Residue replacements in a minibinder against a bacterial PTS EIIB type-2 domain-containing protein

Target, a PTS EIIB type-2 domain-containing protein: MKDKVNILLVCGYGVGSSLLLKMTAEKQMVKYGINAEMKHTSAGEASGFSDWADIIAVNSKLADIVNEREFPGKHIIKIMNIMNGDEVGSAINNVVQEYYKDAIKR

Starting binder: SQKEENLRMYLIALRAHLRSARRAVDDIIENIGEISPERAERIVAALLRAAQVMFDQHVEVNQ

Here is the predicted structure of the unmutated complex.
């Protein structure tokens, strides 16, 4: 029974776009009352987090860099605009509401 | 303003991207001869593509 979700934010080489997605998501977790731990990483390092991660969020324009076979049983979310708070927040909340209800603080 | 806050977030992320891109390029230079030119070009292209996506999505969110 998980009362905290581990969210991995992945973008291409370099860490800038995954950091941007992480900052957007952080604001949304407060808004939705979701108890989350978040880490951002580059594509080359992402597989090292596969055991830790519950949800992998990636920019849809860069999604080809994530080898989904390295994340068996994990929820992969593809985000169209990583600065769009409503999109990012609702996508994560949909997964949390279905699979991680105990992580909702309210 | 929201535009100013979006710009701040974008610039913080861009700064981090440029630092990691510098490290990636330095790593390629240091390993010239061990990394194929094709692999090096793919890494550089991926860094540039990610930077372009960040900028485009910043512009989009402010419209």
């Amino acid at each position: 029974m998980k009362d905290k979700v581990n969210i991995l934010l992945v973008c291409g080489y370099g860490v800038g776009s995954s950091l941007l997605l992480k900052m957007t998501a952080e604001k949304q977790m407060v808004k939705y009352g979701i108890n989350a731990e978040m880490k951002h990483t580059s594509a080359g390092e992402a597989s090292g987090f596969s055991d830790w991660a519950d949800i992998i969020a990636v920019n849809s324009k860069l999604a080809d860099i994530v080898n989904e076979r390295e994340f068996p049983g994990k929820h992969i979310i593809k985000i169209m605009n990583i600065m769009n708070g409503d999109e990012v927040g609702s996508a994560i909340n949909n997964v949390v509401q279905e699979y991680y209800k105990d992580a909702i603080k309210r | 303003s929201q535009k100013e806050e979006n710009l701040r977030m974008y610039l913080i992320a861009l700064r981090a991207h440029l630092r990691s891109a510098r490290r990636a390029v330095d790593d390629i230079i240091e390993n010239i001869g061990e990394i194929s030119p094709e692999r090096a070009e793919r890494i550089v292209a991926a860094l540039l593509r990610a930077a372009q996506v960040m900028f485009d999505q910043h512009v989009e969110v402010n419209q």

All structures and binding outcomes described here were computed, and none was measured in an assay.

1. The first candidate carried V61A in helix 2 of the binder, where valine had packed against target M83. Where this replacement was made, predicted affinity slipped. The candidate could not be placed reliably on the target. Alanine probably left too little nonpolar surface to cover the methionine, and the starting design remained the parent sequence.

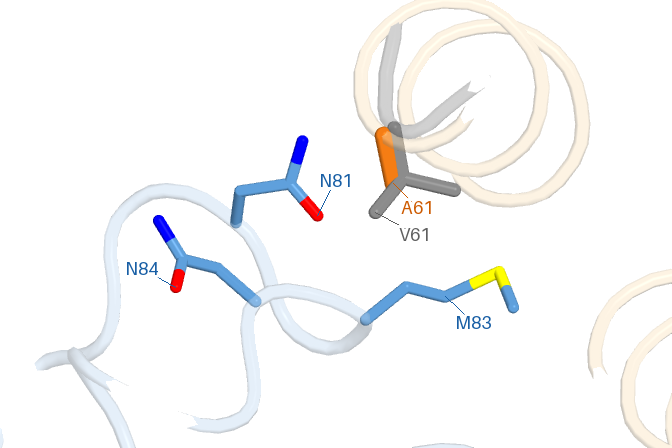
V61A is shown near target N81, M83 and N84, with the old side chain gray, the new one orange and target residues blue. Only one of the repeated predictions is pictured each time, with dashes for its possible hydrogen bonds; the description keeps to bonds found in a majority of the models.

2. E5Y+Q57R altered both binder helices. E5, in helix 1, had formed a salt bridge with target K27, while Q57 had hydrogen-bonded to target N59 and the M80 and I82 backbone and had engaged target N81 through packing and its own backbone. Introducing the pair produced a large decline in predicted binding. No dependable pose emerged. Either the lost charge pair or the fit of a long arginine against the target loop could have been responsible.

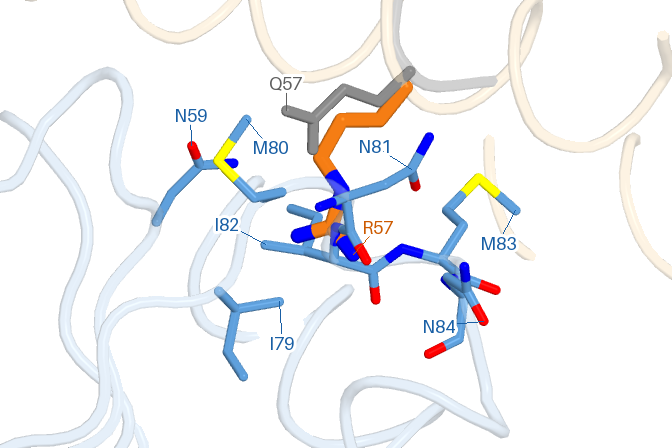
Q57R is overlaid on the parent pose near target N59 and M80 to M83.

3. L47Q replaced a helix 2 leucine that lay against target Y13. With this replacement, the binder's modelled hold on the target loosened sharply. Its position on the target became uncertain. A polar amide was presumably a poor substitute for leucine beside the aromatic ring.

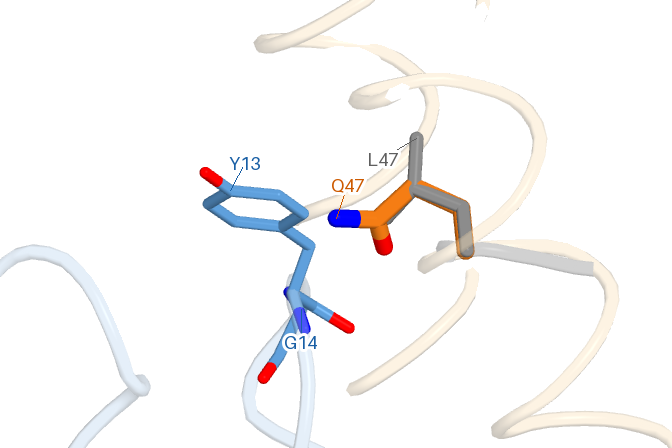
L47Q is overlaid on the parent pose beside target Y13 and G14.

4. V53A shortened a helix 2 side chain that had rested on target K61. Judged against the parent sequence, it conferred diminished predicted binding. The complex was not modelled with confidence. The branched valine may have supplied nonpolar contact with the lysine's hydrocarbon stem that alanine could not reach.

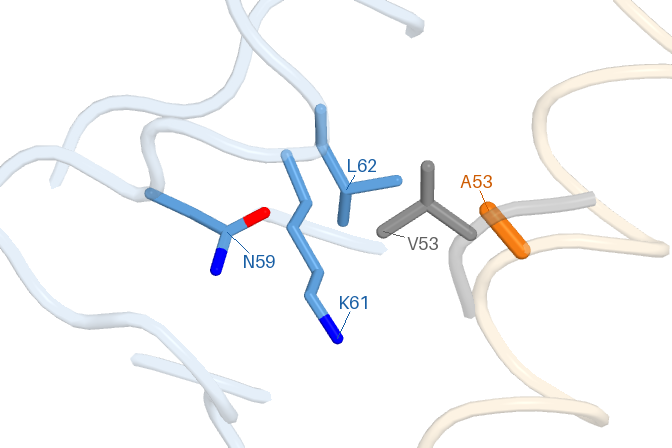
V53A is shown with target N59, K61 and L62.

5. M9F+Q57S changed binder M9, which had packed from helix 1 against target L20, M23, T24 and K27, together with the hydrogen-bonding Q57. For the binder in complex with the target, the pair was predicted to reduce affinity. F9 retained only target M23 and K27. S57 kept the backbone bond to target N81 and touched M83, but lost the bonds to N59, M80 and I82, and binder N6 also left target M83. Losses on either helix could have contributed.

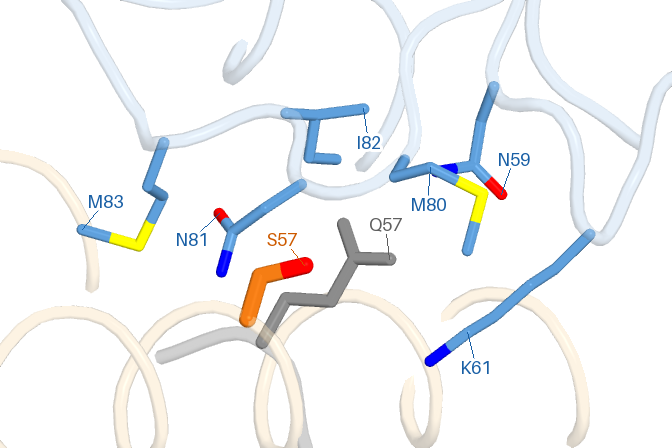
Q57S is shown among target N59, K61 and M80 to M83.

6. A50Y placed a large aromatic residue in helix 2, where alanine had only grazed target Y13 and S17. When it was introduced, the computed verdict for binding was impairment. No reliable binding arrangement was found. The alanine's light contact probably reflected a tight space between the proteins, with little room for a ring.

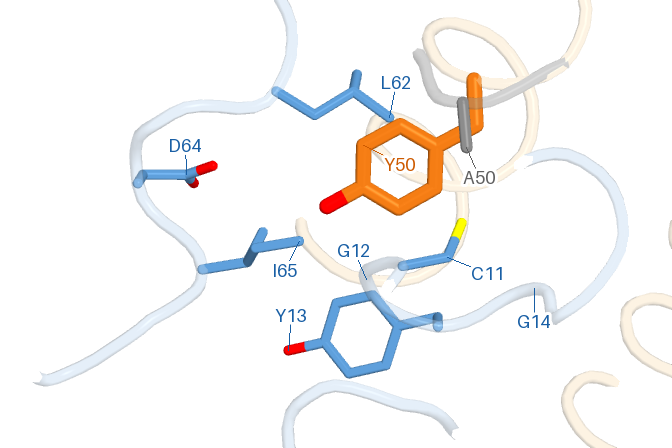
A50Y is shown near target C11 to G14, L62, D64 and I65.

7. In S20A+E60R, binder S20 of helix 1 had lightly touched target G14 and V15, and binder E60 of helix 2 had hydrogen-bonded to target N81. Where both replacements were made, predicted affinity fell. A20 packed against target V15, whereas R60 scarcely reached N81. The added nonpolar contact brought no net benefit, but the effects of removing the hydroxyl and reversing the charge could not be separated.

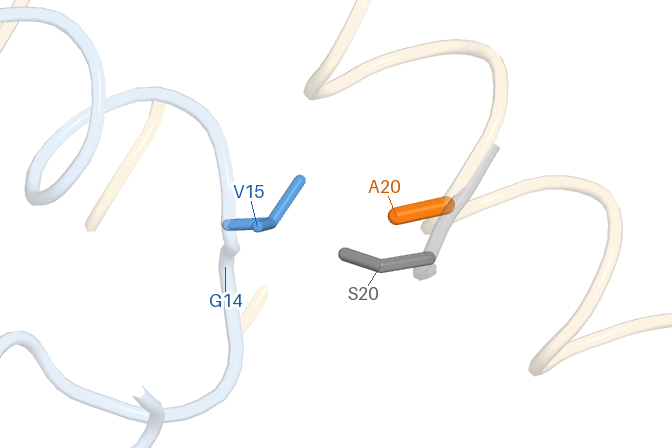
S20A is shown beside target G14 and V15.

8. Q57N shortened by one methylene the binder amide that had bonded to target N59 and the M80 and I82 backbone. Introducing it gave an improvement in predicted binding. N57 kept the packing and backbone bond with target N81 and the bond to the I82 backbone, and it gained packing on I82, although the bonds to N59 and M80 disappeared. The shorter amide may have seated more snugly against this loop, with fit outweighing the lost bonds. This candidate became the parent sequence.

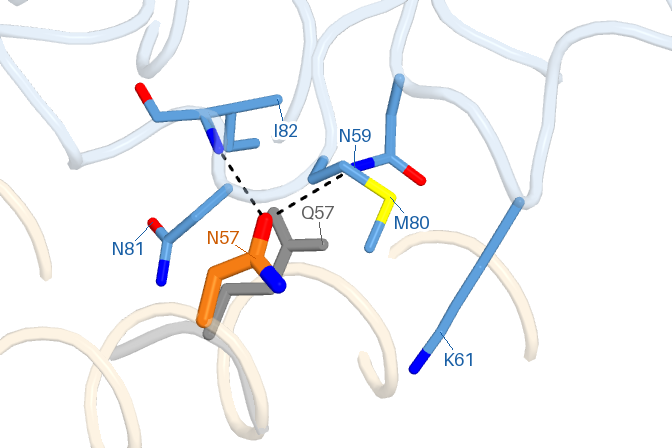
Q57N is shown with target N59, K61, M80, N81 and I82.

9. H17Q+H58Y replaced both binder histidines. H17, in helix 1, had packed on target G16 and bonded to its backbone, and H58, in helix 2, had lain against target M83. With the pair, the modelled hold on the target tightened. Q17 still packed on target G16 and now hydrogen-bonded to the backbone of Y13, V15 and G16, while Y58 stayed on M83. Binder S20 gained contact with target G14, and binder M9 lost target L20. A flexible amide plausibly suited this glycine-rich stretch, and a larger ring the methionine, but neither replacement was tested alone. Both joined N57 in the new parent sequence.

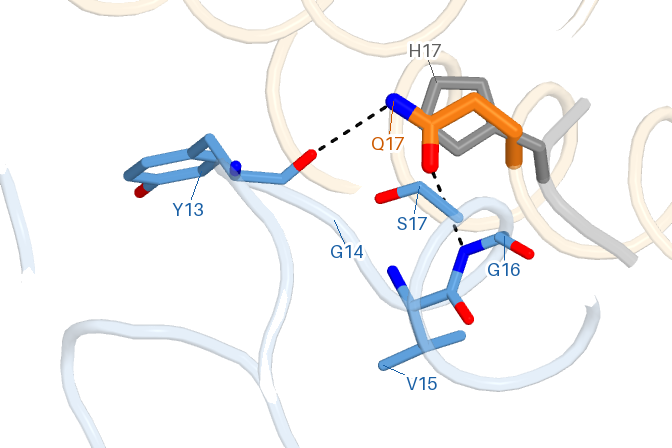
H17Q is shown against target Y13 to S17.

10. M9F was next tested alone, at a binder position that now packed on target M23 and K27. Judged against the parent sequence, it conferred weaker predicted binding. F9 touched only target M23. As in candidate 5, phenylalanine reached less of the target helix, suggesting that a flexible methionine followed this surface better than a rigid ring.

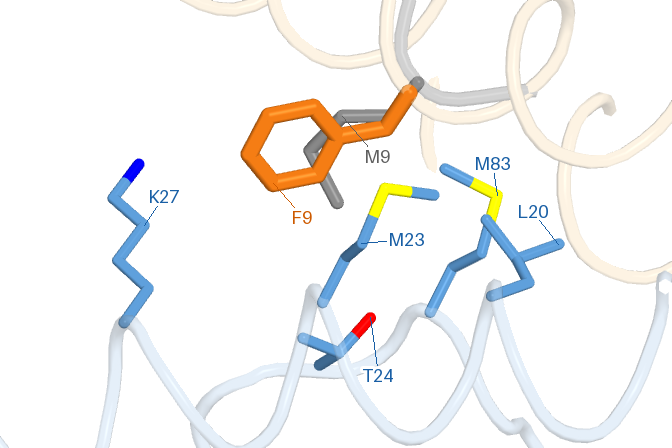
M9F is shown near target L20, M23, T24, K27 and M83.

11. L47W+Y58L enlarged the binder residue on target Y13 and removed the aromatic ring from the one on target M83. For the complex, this was computed to be a strongly affinity-reducing change. The binder had no well-defined placement. Tryptophan may have crowded the tyrosine, or leucine may have covered the methionine poorly. Retaining hydrophobic character at both positions was evidently insufficient.

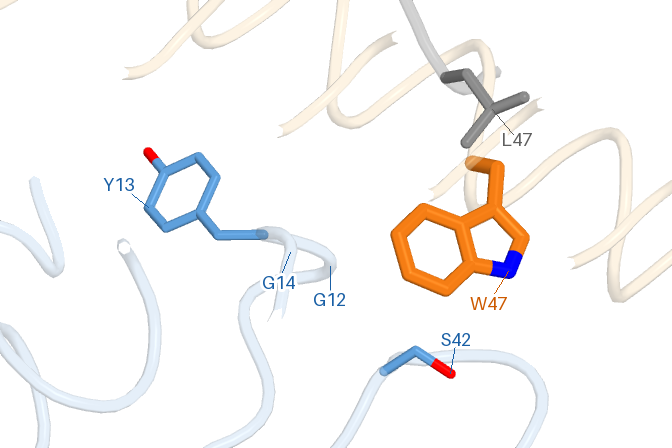
L47W is shown near target G12, Y13, G14 and S42.

12. E5D+M54S shortened the binder's salt-bridge partner for target K27 and replaced a helix 2 methionine that packed on target G16, S17 and L20. When these were introduced, the predicted verdict was severe impairment. No trustworthy pose was obtained. Serine probably left a gap against the target helix, and aspartate may have fallen short of the lysine, though their separate effects were unknown.

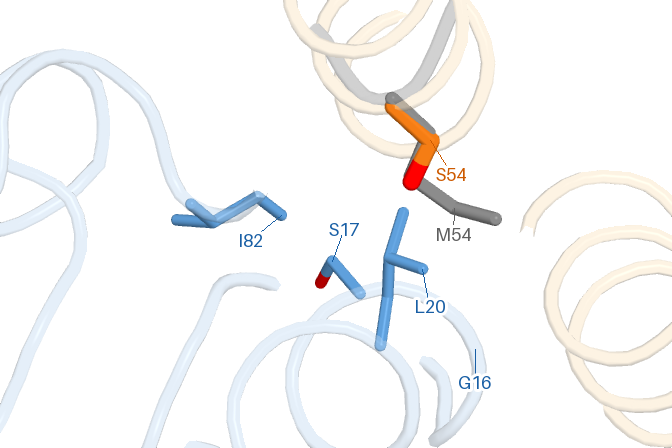
M54S is overlaid on the parent pose near target G16, S17, L20 and I82.

13. A46F+V61Q changed two helix 2 residues of the binder, which had contacted target Y13 and M83, respectively. Where they were replaced together, predicted affinity dropped steeply. The binding geometry was unresolved. Phenylalanine may have been too bulky beside the tyrosine and glutamine too polar for the methionine, the latter in keeping with the need for nonpolar cover inferred from V61A.

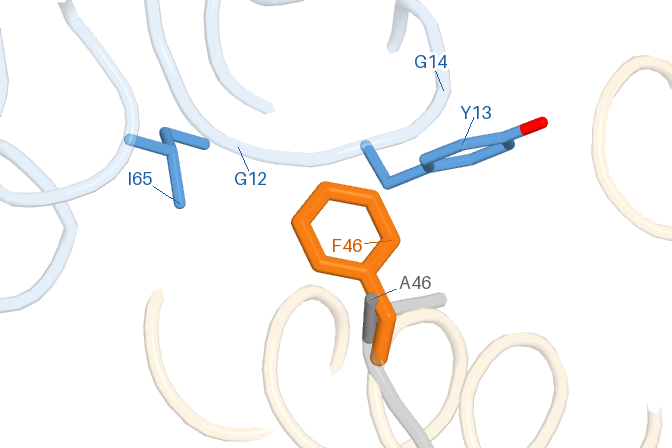
A46F is overlaid on the parent pose near target G12, Y13, G14 and I65.

14. In V53F+N57I, binder V53 had by now been packing on target L62, and binder N57 had packed and hydrogen-bonded at target N81 and I82. Introducing the pair brought a large decline in modelled binding. The candidate could not be positioned with confidence. Isoleucine had no side-chain group for hydrogen bonding to the loop, and phenylalanine may have overfilled the valine's space, so either was a plausible cause.

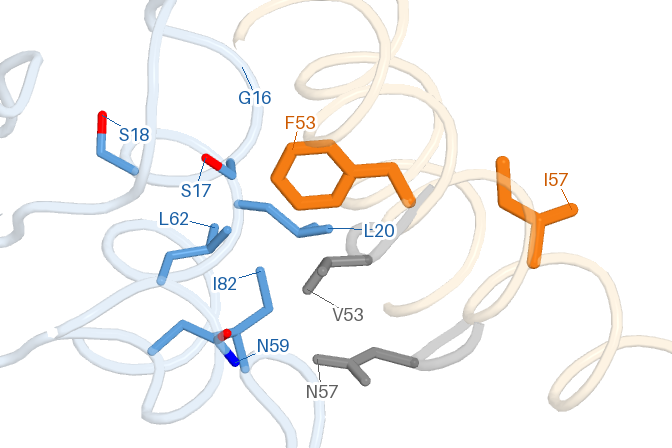
V53F+N57I is overlaid on the parent pose near target G16 to S18, L20, N59, L62 and I82.

15. I43F+E60M replaced the helix 2 isoleucine lying on target Y13 and the glutamate bonded to target N81. With these replacements, the predicted hold on the target loosened. F43 still packed on target Y13, but M60 only brushed N81. Binder M9 regained target L20, and binder Q17 added contact with target G14. Apart from the lost hydrogen bond, the contacts offered little explanation for the decline.

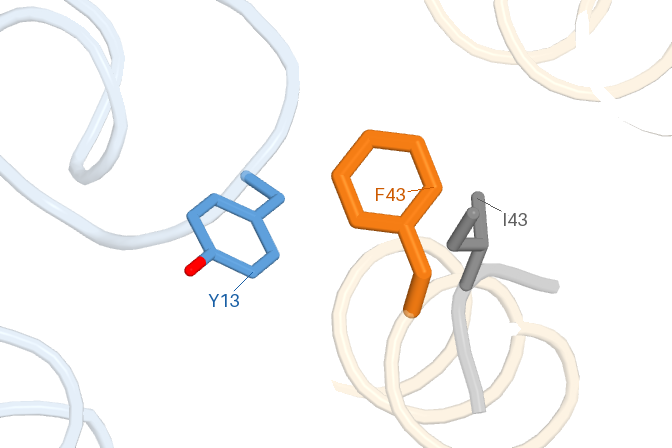
I43F is shown beside target Y13.

16. E60V changed only the binder glutamate that hydrogen-bonded to target N81. Judged against the parent sequence, it conferred essentially no change in predicted binding. V60 made little contact with the asparagine, so the bond appeared dispensable. This cast suspicion on S20A and I43F in candidates 7 and 15, although arginine and methionine at position 60 might have carried their own costs. The parent sequence kept E60.

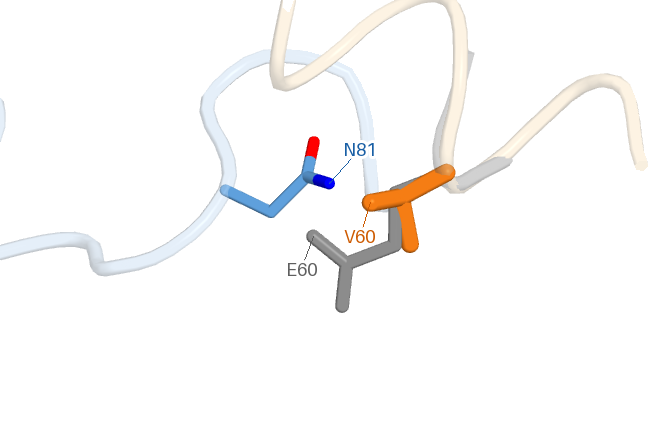
E60V is shown beside target N81.

17. Q17I+R49W replaced the binder amide bonded to the backbone of target Y13, V15 and G16, along with a helix 2 arginine that packed on target L62. For the binder in complex with the target, the pair was predicted to reduce affinity greatly. No credible pose resulted. Isoleucine could not reproduce the amide's hydrogen bonds, and tryptophan may have fitted less readily than the flexible arginine, but neither effect was isolated.

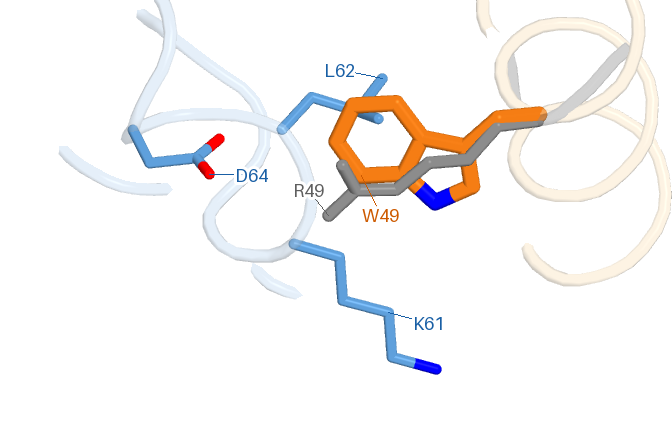
R49W is overlaid on the parent pose near target K61, L62 and D64.

18. E5S+I43F altered the binder residues that formed the salt bridge with target K27 and packed on target Y13. When the pair was introduced, the computed verdict was marked impairment. S5 made a hydrogen bond to target K27 in place of the salt bridge, and F43 had no consistent target contact, although binder M9 regained target L20. The loss was larger than with I43F+E60M, which suggested, without establishing, that the charge at position 5 mattered.

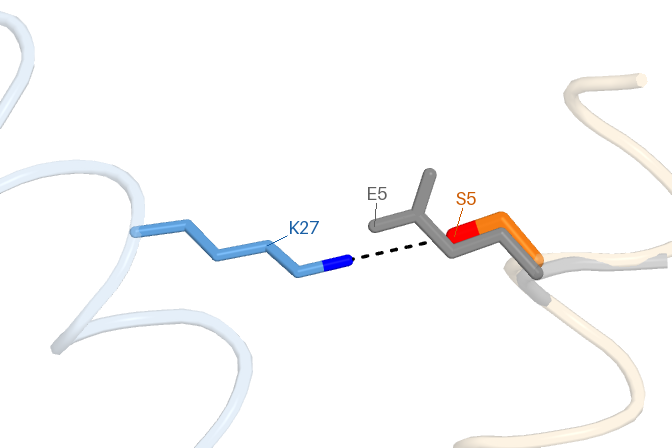
E5S is shown beside target K27.

The best design overall was candidate 9, which differed from the start by H17Q+Q57N+H58Y. It was predicted to bind far better than the starting binder, and its interface was modelled with confidence.

Final binder: SQKEENLRMYLIALRAQLRSARRAVDDIIENIGEISPERAERIVAALLRAAQVMFDNYVEVNQ

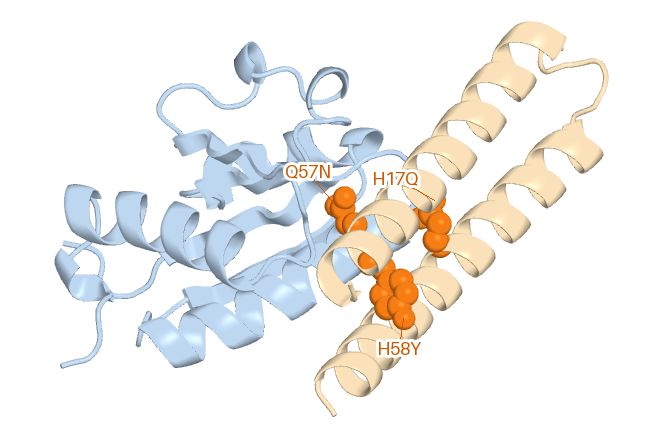
The final complex is shown with the target pale blue, the binder pale orange and the side chains that differ from the start as orange spheres.

The predictions favored a binder that offered polar side chains to the target's backbone and closely fitted nonpolar ones to its side chains. Asparagine was preferred at binder position 57, against target N81 and I82. Glutamine at position 17 bonded to the backbone of target Y13, V15 and G16, assisted by binder S20 at target G14 and V15. The predicted benefit of Q17 could not be separated from that of binder Y58, which covered target M83 together with binder N6 and V61.

The favored packing placed binder I43, A46 and L47 around target Y13, binder R49 and V53 on target L62, and binder M54 on target G16, S17 and L20. From helix 1, binder M9, I12 and A13 lay along target L20, M23 and K27. Glutamate at binder position 5 paired with target K27 and appeared worth keeping, though it was never replaced alone, whereas the bond from binder E60 was expendable.

Single replacements argued against trimming binder V53 or V61 to alanine, exchanging L47 for polar glutamine, or putting an aromatic ring at position 9 or 50. Paired replacements argued less directly against bulky rings at binder positions 43, 46, 47, 49 and 53, against serine at 54, and against hydrophobic substitutes for the amides at 17 and 57.